# Reshaping a nanobody against a bacterial DUF4143 protein

The starting design is a nanobody that sits against a helical stretch and a neighbouring strand of its target, a bacterial DUF4143 domain-containing protein. All structures and outcomes here are computed predictions, and none has been checked by experiment.

Target sequence: MNLSQRSVLRLREEGYLVENVEKYNAFTKRRNDLFGVIDLLAIGPKETVAVQVTSKGNMSSRIKKIEESENLPLMLGAGWRILVHGWFKEKNRWQVKEFEF

Starting nanobody: QVQLQESGGGLVQPGGSLRLSCSASGSISSFLFMGWYRQALGKQRELVANIWSDGKTLYIDSVKGRFTISRDNAKNMVYLQMNSLKPEDTAVYFCNALGKPSEDALKTPQYWGQGTQVTVSS

Here is the predicted structure of the unmutated complex.
């Protein structure tokens, strides 16, 4: 199970409607994040949550990418929650560190 | 907890100017960015302008060339100079700030002012 799927399951367990919005473009052979920074979009009854999924070791790099994004003020201004999920194993169990802008 | 307070709103004729001020109760150098949003009656709040801690700015297209955002770290102030005002600029203007991210923290705090009314009417 890849890290994005782990986040999808976690968010669905929390009651969100979740879609992976990172798309592979076969013509350019590149993966494209939504607005350059978002892997998952999760819709709840009262909120929209956008999630970047990575390993714990890569969290700081991914947080920095998001903080430098010109889209961040617009997404937050629209009322979106912006999360970074950092997955890691501890004592042979998958764990996630969650950061919110 | 940081508090943001706007001032400088008022009634102005089309083509006029206003300068909005936002004072922070703490050091603004500790924020990732600050910005101005506006909400017209019956509409959703929208971003107007944003200024990052390194001085980079962002404006929505409808205000480019007319509005200027600036910051004064020594005074803990952010400003919005609004020139060539139009009736469409009528709204409540809110100051906003986002704290700098830290991996050791679980969340970056976001702060909002209470808003100041700007009315552009002939």
């Amino acid at each position: 199970m890849n890290l994005s799927q782990r986040s999808v399951l976690r968010l669905r367990e929390e009651g969100y409607l979740v879609e992976n919005v990172e798309k592979y473009n076969a013509f350019t052979k590149r993966r494209n994040d939504l607005f350059g920074v978002i892997d998952l979009l999760a819709i709840g009854p009262k909120e929209t949550v956008a999630v970047q999924v990575t390993s714990k070791g890569n969290m700081s790099s991914r947080i920095k990418k998001i903080e430098e994004s010109e889209n961040l003020p617009l997404m937050l201004g629209a009322g979106w929650r912006i999360l970074v999920h950092g997955w890691f194993k501890e004592k042979n169990r998958w764990q996630v560190k969650e950061f919110e802008f | 907890q940081v508090q943001l307070q706007e001032s400088g709103g008022g009634l102005v004729q089309p083509g006029g100017s206003l300068r909005l001020s936002c004072s922070a109760s703490g050091s603004i150098s500790s924020f990732l960015f600050m910005g101005w949003y506006r909400q017209a009656l019956g509409k959703q709040r929208e971003l107007v302008a944003n200024i990052w801690s390194d001085g980079k700015t962002l404006y929505i297209d409808s205000v480019k060339g007319r509005f200027t955002i600036s910051r004064d770290n020594a005074k803990n102030m952010v400003y919005l100079q609004m020139n060539s005002l139009k009736p469409e600029d009528t709204a409540v203007y809110f100051c906003n700030a986002l704290g700098k991210p830290s991996e050791d923290a679980l969340k970056t705090p976001q702060y909002w002012g209470q808003g100041t009314q700007v009315t552009v009417s002939s």

Residues are numbered sequentially along each chain, without an antibody numbering scheme. The binder's Phe33, Asn50 and Trp52 gather around target Pro73, whose backbone forms a hydrogen bond with framework Tyr37. Binder Leu32 and Pro101 rest against target Glu67, and binder Leu98 meets target Leu76. In the CDR3 loop, Leu106 and Thr108 pair their backbones with that of target Glu100.

Each trial mutates the parent, meaning the best design so far, and is compared with it.

## Trial 1

Problem: What does Leu106Met in CDR3 do?

Solution: Predicted affinity is about the same, so the parent stays. Both residues make the same backbone hydrogen bond with target Glu100, an interaction that needs no particular side chain.

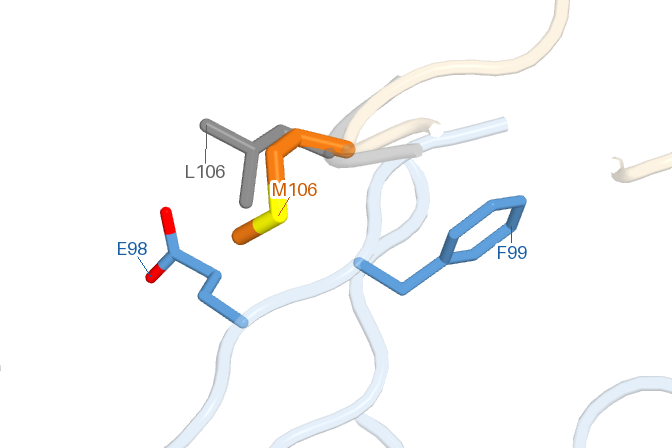
Leu106Met near target Glu98 and Phe99, with the old side chain gray, the new one orange and target residues blue. Dashes in these pictures mark polar contacts in a single prediction; the description keeps to bonds found in a majority of the models.

## Trial 2

Problem: How does Leu58Val in CDR2 fare?

Solution: It is expected to make little difference and is not kept. Valine rests against target Glu70, which leucine only grazes, and binder Lys107 gains a salt bridge to target Glu100. Extra contacts do not always bring a predicted gain.

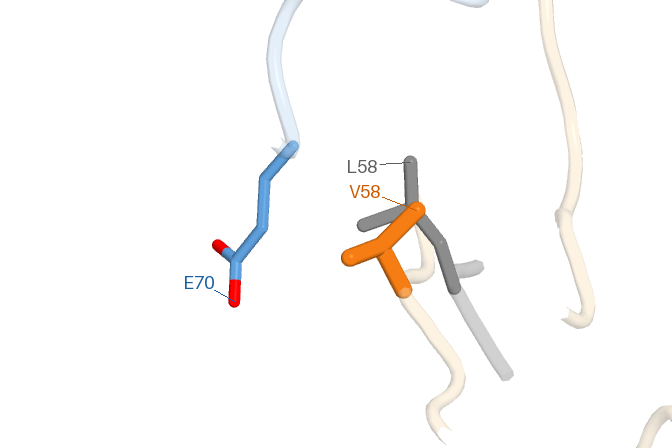
Leu58Val beside target Glu70.

## Trial 3

Problem: What follows from Leu32Ala in CDR1?

Solution: The variant is predicted to bind more tightly and becomes the parent. Alanine still touches target Glu67. Elsewhere, binder Glu103 gains a hydrogen bond to target Ser60 and a salt bridge to target Lys97, while binder Thr108 adds a hydrogen bond to the target's Glu100 backbone. The smaller side chain may let CDR3 settle more favorably.

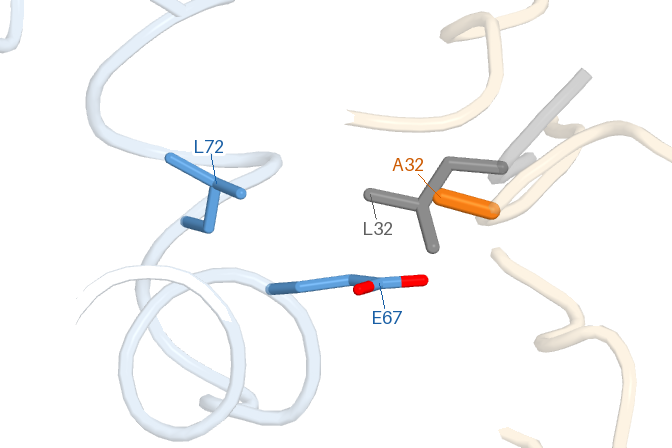
Leu32Ala with target Glu67 and Leu72.

## Trial 4

Problem: What happens with Ala32Gly at the same position?

Solution: This is a predicted loss, and alanine stays. Glycine scarcely reaches target Glu67, and binder Lys56 loses its packing against target Glu70. Alanine's methyl group probably supplies useful contact, and glycine may also loosen the loop.

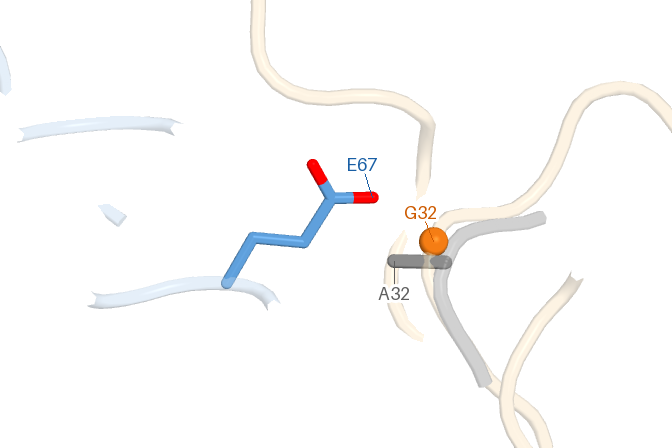
Ala32Gly beside target Glu67.

## Trial 5

Problem: How do Trp52Phe in CDR2 and Leu98Phe in CDR3 act together?

Solution: Predicted affinity is far lower, and the pair is dropped. In the parent, Trp52 bonds to the backbone of target Glu67 and lies against Glu70 and Pro73, while binder Leu98 covers target Leu76. The variant cannot be placed reliably, so its contacts cannot show which mutation is responsible.

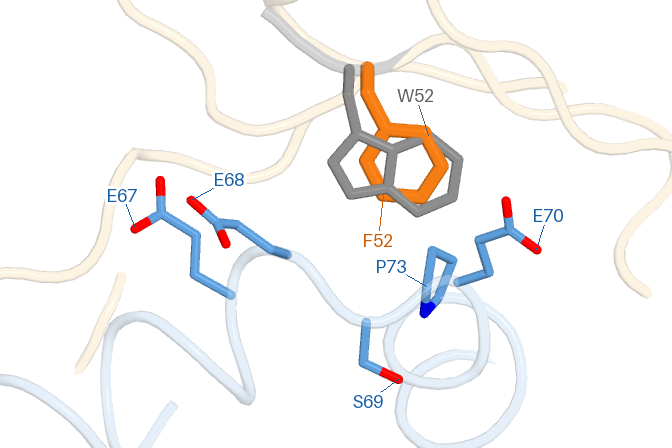
Trp52Phe with target Glu67, Glu68, Ser69, Glu70 and Pro73.

## Trial 6

Problem: What is the effect of Asp104Glu in CDR3?

Solution: Predicted binding is essentially unchanged, and the parent stands. The longer glutamate forms a salt bridge with target Lys97, which aspartate hardly reaches, but binder Lys56 stops packing against target Glu70. These changes may offset each other.

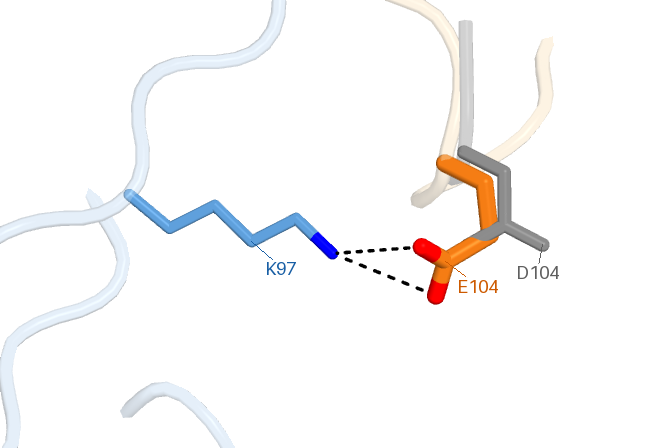
Asp104Glu beside target Lys97.

## Trial 7

Problem: What comes of combining Trp52Arg and Leu98Arg?

Solution: The variant is expected to be a weaker binder and is set aside. Arg52 bonds to the backbones of target Glu67 and Ser69 but gives up tryptophan's contact with Glu70 and Pro73. Arg98 still meets target Leu76 and adds a bond to the Phe101 backbone. Meanwhile, binder Tyr37, Lys56 and Glu103 lose polar interactions. The new hydrogen bonds apparently do not repay these losses.

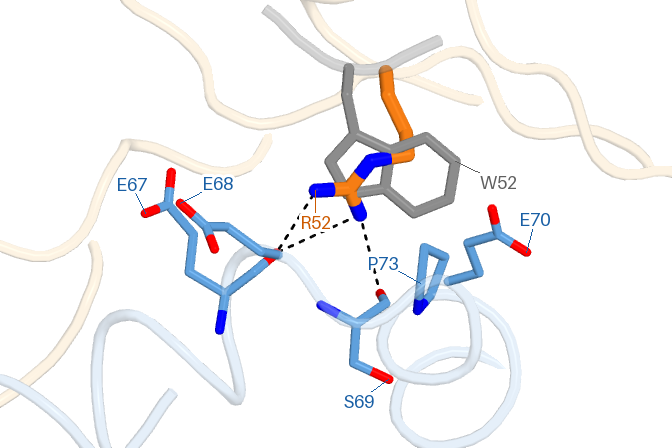
Trp52Arg with target Glu67, Glu68, Ser69, Glu70 and Pro73.

## Trial 8

Problem: How does the design respond to Leu98Gly and Leu106Phe, both in CDR3?

Solution: It is predicted to bind much more weakly, so both leucines stay. No dependable binding geometry emerges. Glycine removes the side chain that covers target Leu76, while phenylalanine adds bulk where Leu106 only brushes target Phe99 and Glu100. Either could be responsible.

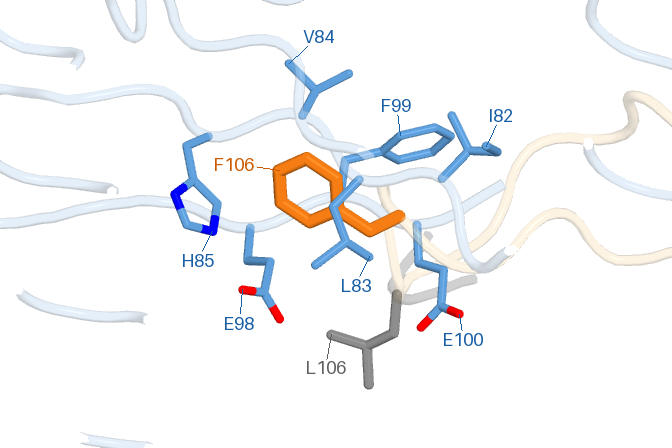
Leu106Phe, laid onto the parent's pose, near target Val84, His85, Glu98, Phe99 and Glu100.

## Trial 9

Problem: What results from pairing Trp52Phe in CDR2 with Thr108Tyr in CDR3?

Solution: The pair is expected to help, and both mutations are carried forward. Phe52 loses tryptophan's hydrogen bond but lies against target Ser69 and Pro73. Tyr108 keeps threonine's backbone pairing with target Glu100 and its contact with Phe101, adding packing against Phe99 and Glu67 and a hydrogen bond to the latter. Its ring plausibly fills space between helix and strand, though neither mutation is tested alone. Since Phe52 is tolerated here, suspicion for trial 5 shifts toward Leu98Phe or that combination.

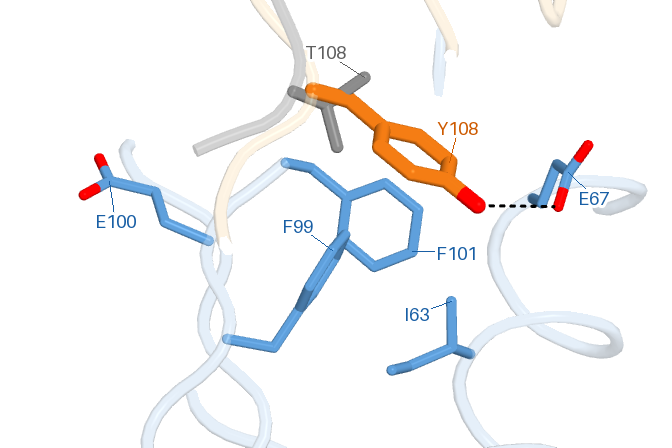
Thr108Tyr among target Ile63, Glu67, Phe99, Glu100 and Phe101.

## Trial 10

Problem: What do Tyr108Ser and Gln110Arg do in CDR3?

Solution: Predicted affinity is lower, and neither is kept. Ser108 preserves the backbone pairing but loses tyrosine's contacts with target Glu67 and Phe99. Arg110 lies against target Leu76, which glutamine only skims. The missing ring is a plausible cause, although the new charge may contribute.

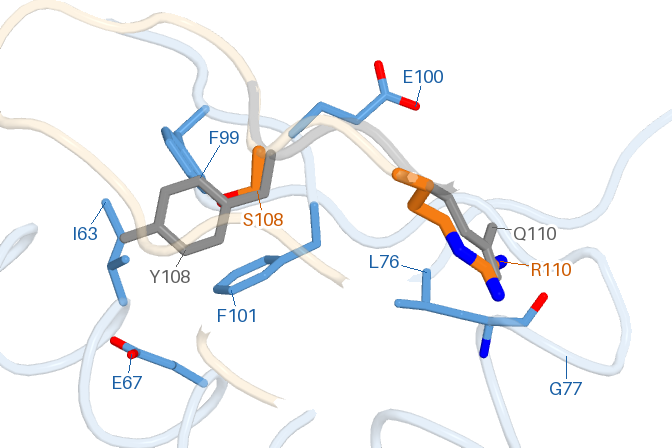
Tyr108Ser and Gln110Arg with target residues including Glu67, Leu76, Phe99 and Phe101.

## Trial 11

Problem: How do Asn50Leu and Lys56His in CDR2 fare?

Solution: They bring a large predicted loss and are discarded. In the parent, Asn50 touches target Pro73, and Lys56 donates a hydrogen bond to the backbone of target Glu68. Histidine is shorter and mostly neutral, so it may suit this acidic patch poorly, but the variant's placement is too uncertain to confirm that or to clear Leu50.

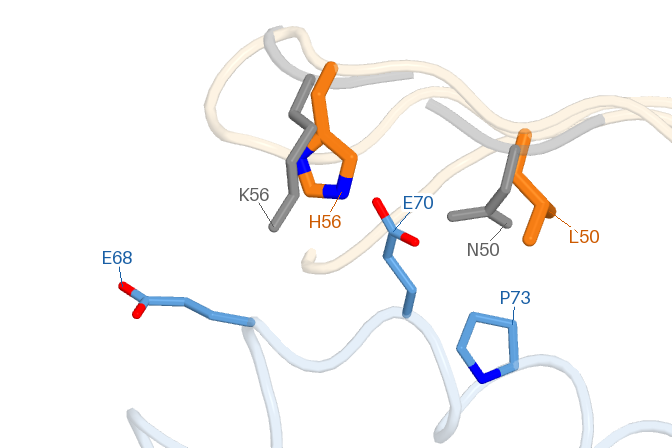
Lys56His and Asn50Leu with target Glu68, Glu70 and Pro73.

## Trial 12

Problem: What happens when Asp54Ser in CDR2 accompanies Tyr108Thr?

Solution: The variant is expected to be a far weaker binder, so the parent remains. Neither residue at binder position 54 makes steady contact with the target. Thr108 keeps the backbone pairing but loses target Glu67 and Phe99, and binder Lys56 trades its bond to target Glu68 for a salt bridge with Glu70. Losing the ring again looks costly, though Ser54 could act indirectly.

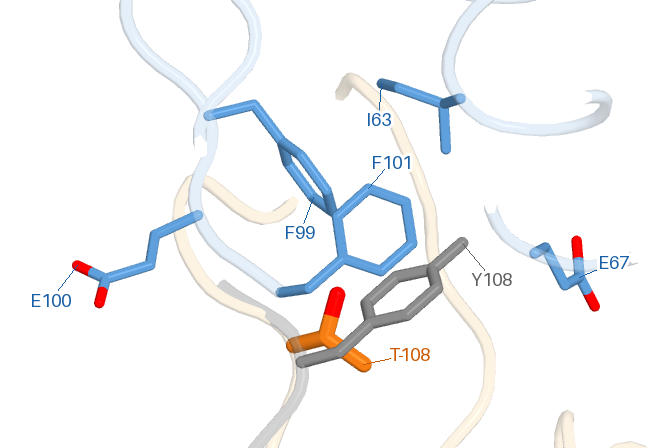
Tyr108Thr among target Ile63, Glu67, Phe99, Glu100 and Phe101.

## Trial 13

Problem: What is the joint effect of Leu106Met and Gln110Leu in CDR3?

Solution: Predicted affinity is higher, making this the new parent. Met106 keeps its backbone bond to target Glu100 and adds packing against Lys97 and Phe99. Leu110 settles on target Leu76, a hydrophobic match that glutamine lacks. Binder Tyr108 exchanges its contacts with target Glu67 for one with Ile63. The neutral result of trial 1 points toward Leu110, but the parent has since changed, so both may contribute.

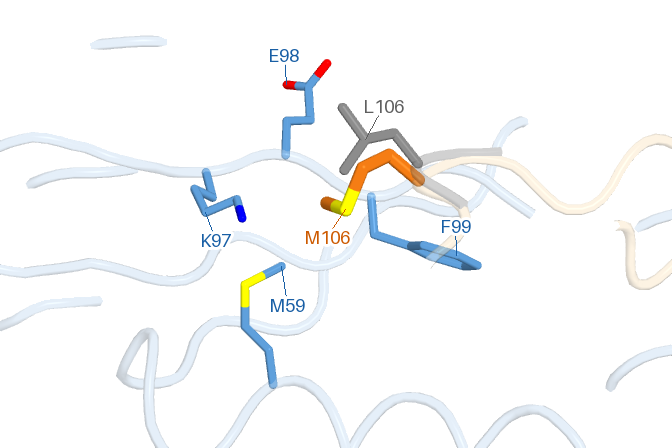
Leu106Met with target Met59, Lys97, Glu98 and Phe99.

## Trial 14

Problem: What follows from Leu58Tyr in CDR2 together with Lys107Ile in CDR3?

Solution: The pair is expected to hurt badly and is dropped. Isoleucine cannot reproduce the salt bridge from Lys107 to target Glu100, and tyrosine may crowd target Glu70, where Leu58 rests. With no trustworthy model of this complex, both explanations remain tentative.

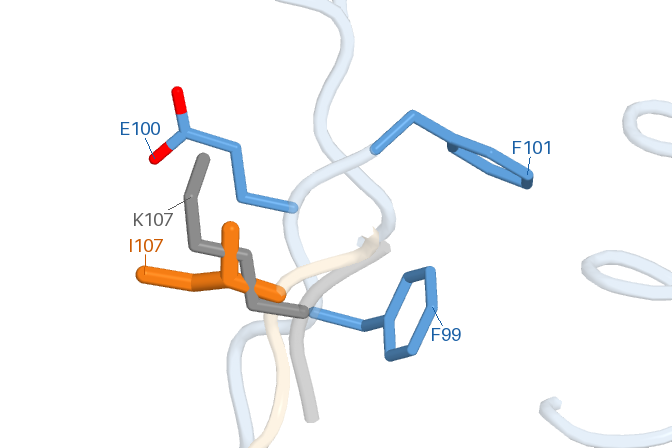
Lys107Ile beside target Phe99, Glu100 and Phe101.

## Trial 15

Problem: How do Lys56Glu in CDR2 and Leu110Lys in CDR3 affect the design?

Solution: It is predicted to bind far more weakly, and the parent is retained. The variant finds no convincing position on the target. Glu56 would put negative charge near target Glu68 and Glu70, both contacted by the parent's lysine, while Lys110 would put a charge by hydrophobic target Leu76. Either mismatch could matter.

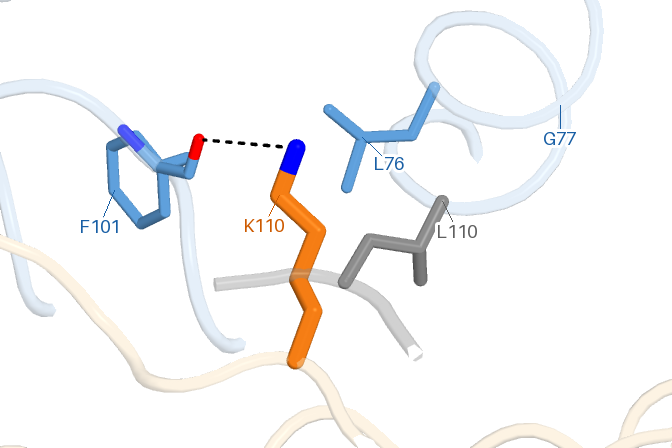
Leu110Lys with target Leu76, Gly77 and Phe101.

## Trial 16

Problem: What does Lys56His do alongside Lys107Leu?

Solution: The predicted loss is large, so both lysines stay. In the parent, Lys56 engages target Glu68 and Glu70, and Lys107 pairs with target Glu100. Removing positive charge opposite these glutamates is a likely cause, but the binding geometry is unresolved and neither mutation is isolated.

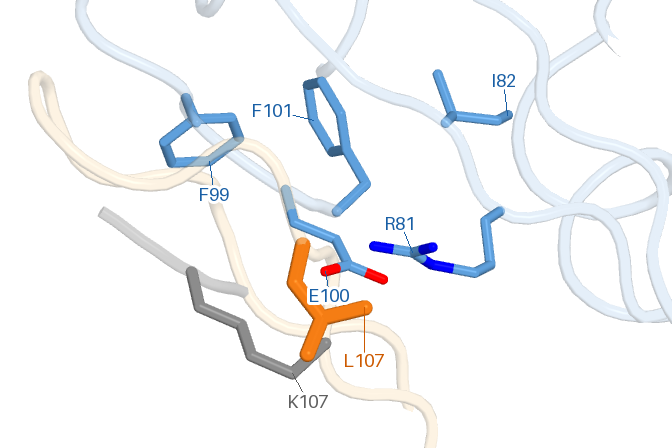
Lys107Leu, laid onto the parent's pose, near target Arg81, Ile82, Phe99, Glu100 and Phe101.

## Trial 17

Problem: How does Tyr108Ile fare on its own?

Solution: Predicted affinity falls sharply, and tyrosine stays. Isoleucine keeps the backbone pairing and touches target Phe99, but does not reach Ile63 or Phe101. Binder Lys100 also loses its salt bridge to target Glu67, and binder Met106 leaves target Phe99. This single mutation suggests that hydrophobicity alone cannot replace tyrosine's long, flat side chain.

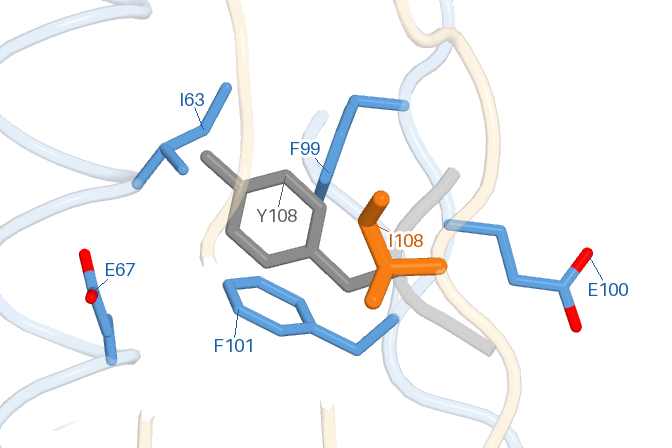
Tyr108Ile among target Ile63, Glu67, Phe99, Glu100 and Phe101.

## Trial 18

Problem: What is the effect of Leu110Arg in CDR3?

Solution: The mutation is expected to hurt and is not adopted. Arginine still lies against target Leu76 and adds a hydrogen bond to its backbone. Binder Tyr108 regains target Glu67, while binder Leu58 loses target Glu70. The contacts alone do not explain the result; partly burying a charge may cost more than the new bonds return.

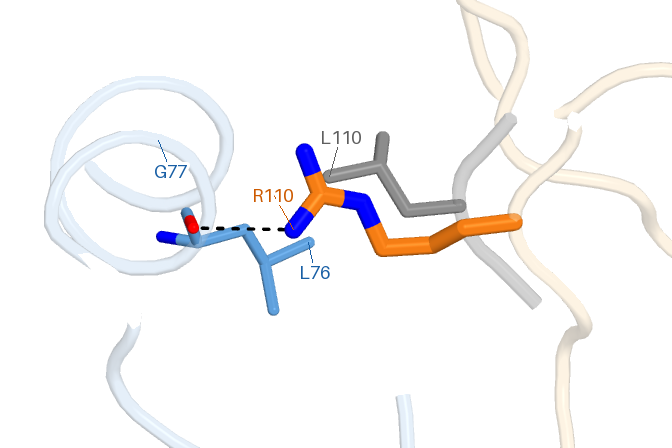
Leu110Arg beside target Leu76 and Gly77.

## Trial 19

Problem: What happens with Ala32His in CDR1?

Solution: A much weaker binder is expected, so alanine is kept. Histidine still touches target Glu67, but binder Lys100 loses its packing there and binder Phe52 loses target Ser69. Taken with leucine and glycine, this suggests a tight space best filled by a methyl group.

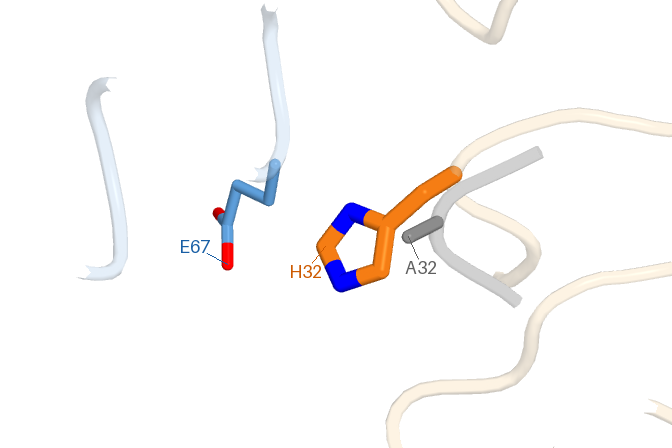
Ala32His beside target Glu67.

## The resulting design

The best design is the one from trial 13, which carries Leu32Ala, Trp52Phe, Leu106Met, Thr108Tyr and Gln110Leu. It is predicted to bind far more tightly than the starting nanobody, and its interface is modelled with confidence.

Final sequence: QVQLQESGGGLVQPGGSLRLSCSASGSISSFAFMGWYRQALGKQRELVANIFSDGKTLYIDSVKGRFTISRDNAKNMVYLQMNSLKPEDTAVYFCNALGKPSEDAMKYPLYWGQGTQVTVSS

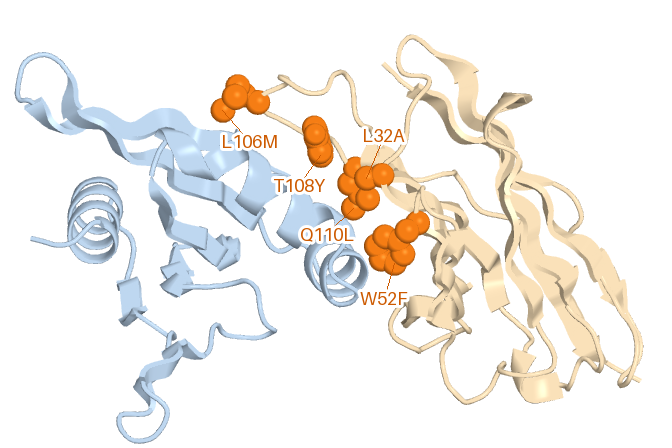
The whole final complex, with the target pale blue, the binder pale orange and side chains that differ from the start as orange spheres.

## What this target wants from a binder

Along the target's strand, the predictions favor a CDR3 that pairs its backbone with target Glu100 through binder positions 106 and 108. Tyrosine is preferred at 108, where it spans target Ile63, Phe99 and Phe101. Methionine fits at 106, although its advantage over leucine is unproven.

Around target Pro73 and Leu76, they favor a largely nonpolar cover from binder Phe33, Phe52, Leu98 and Leu110, supported by Asn50 and a hydrogen bond from Tyr37. Alanine is the best residue tried at binder position 32. The target's acidic residues are met by lysines: binder Lys56 at Glu68 and Glu70, binder Lys100 at Glu67, and binder Lys107 at Glu100.

The clearest things to avoid in the binder are bulk or glycine at 32, loss of the ring at 108, and positive charge at 110. Replacing Lys56, Leu98 or Lys107 also accompanies predicted losses, though only paired mutations test these positions. An added hydrogen bond or salt bridge is not enough by itself, and the predictions favor side chains whose size and polarity suit the surface they cover.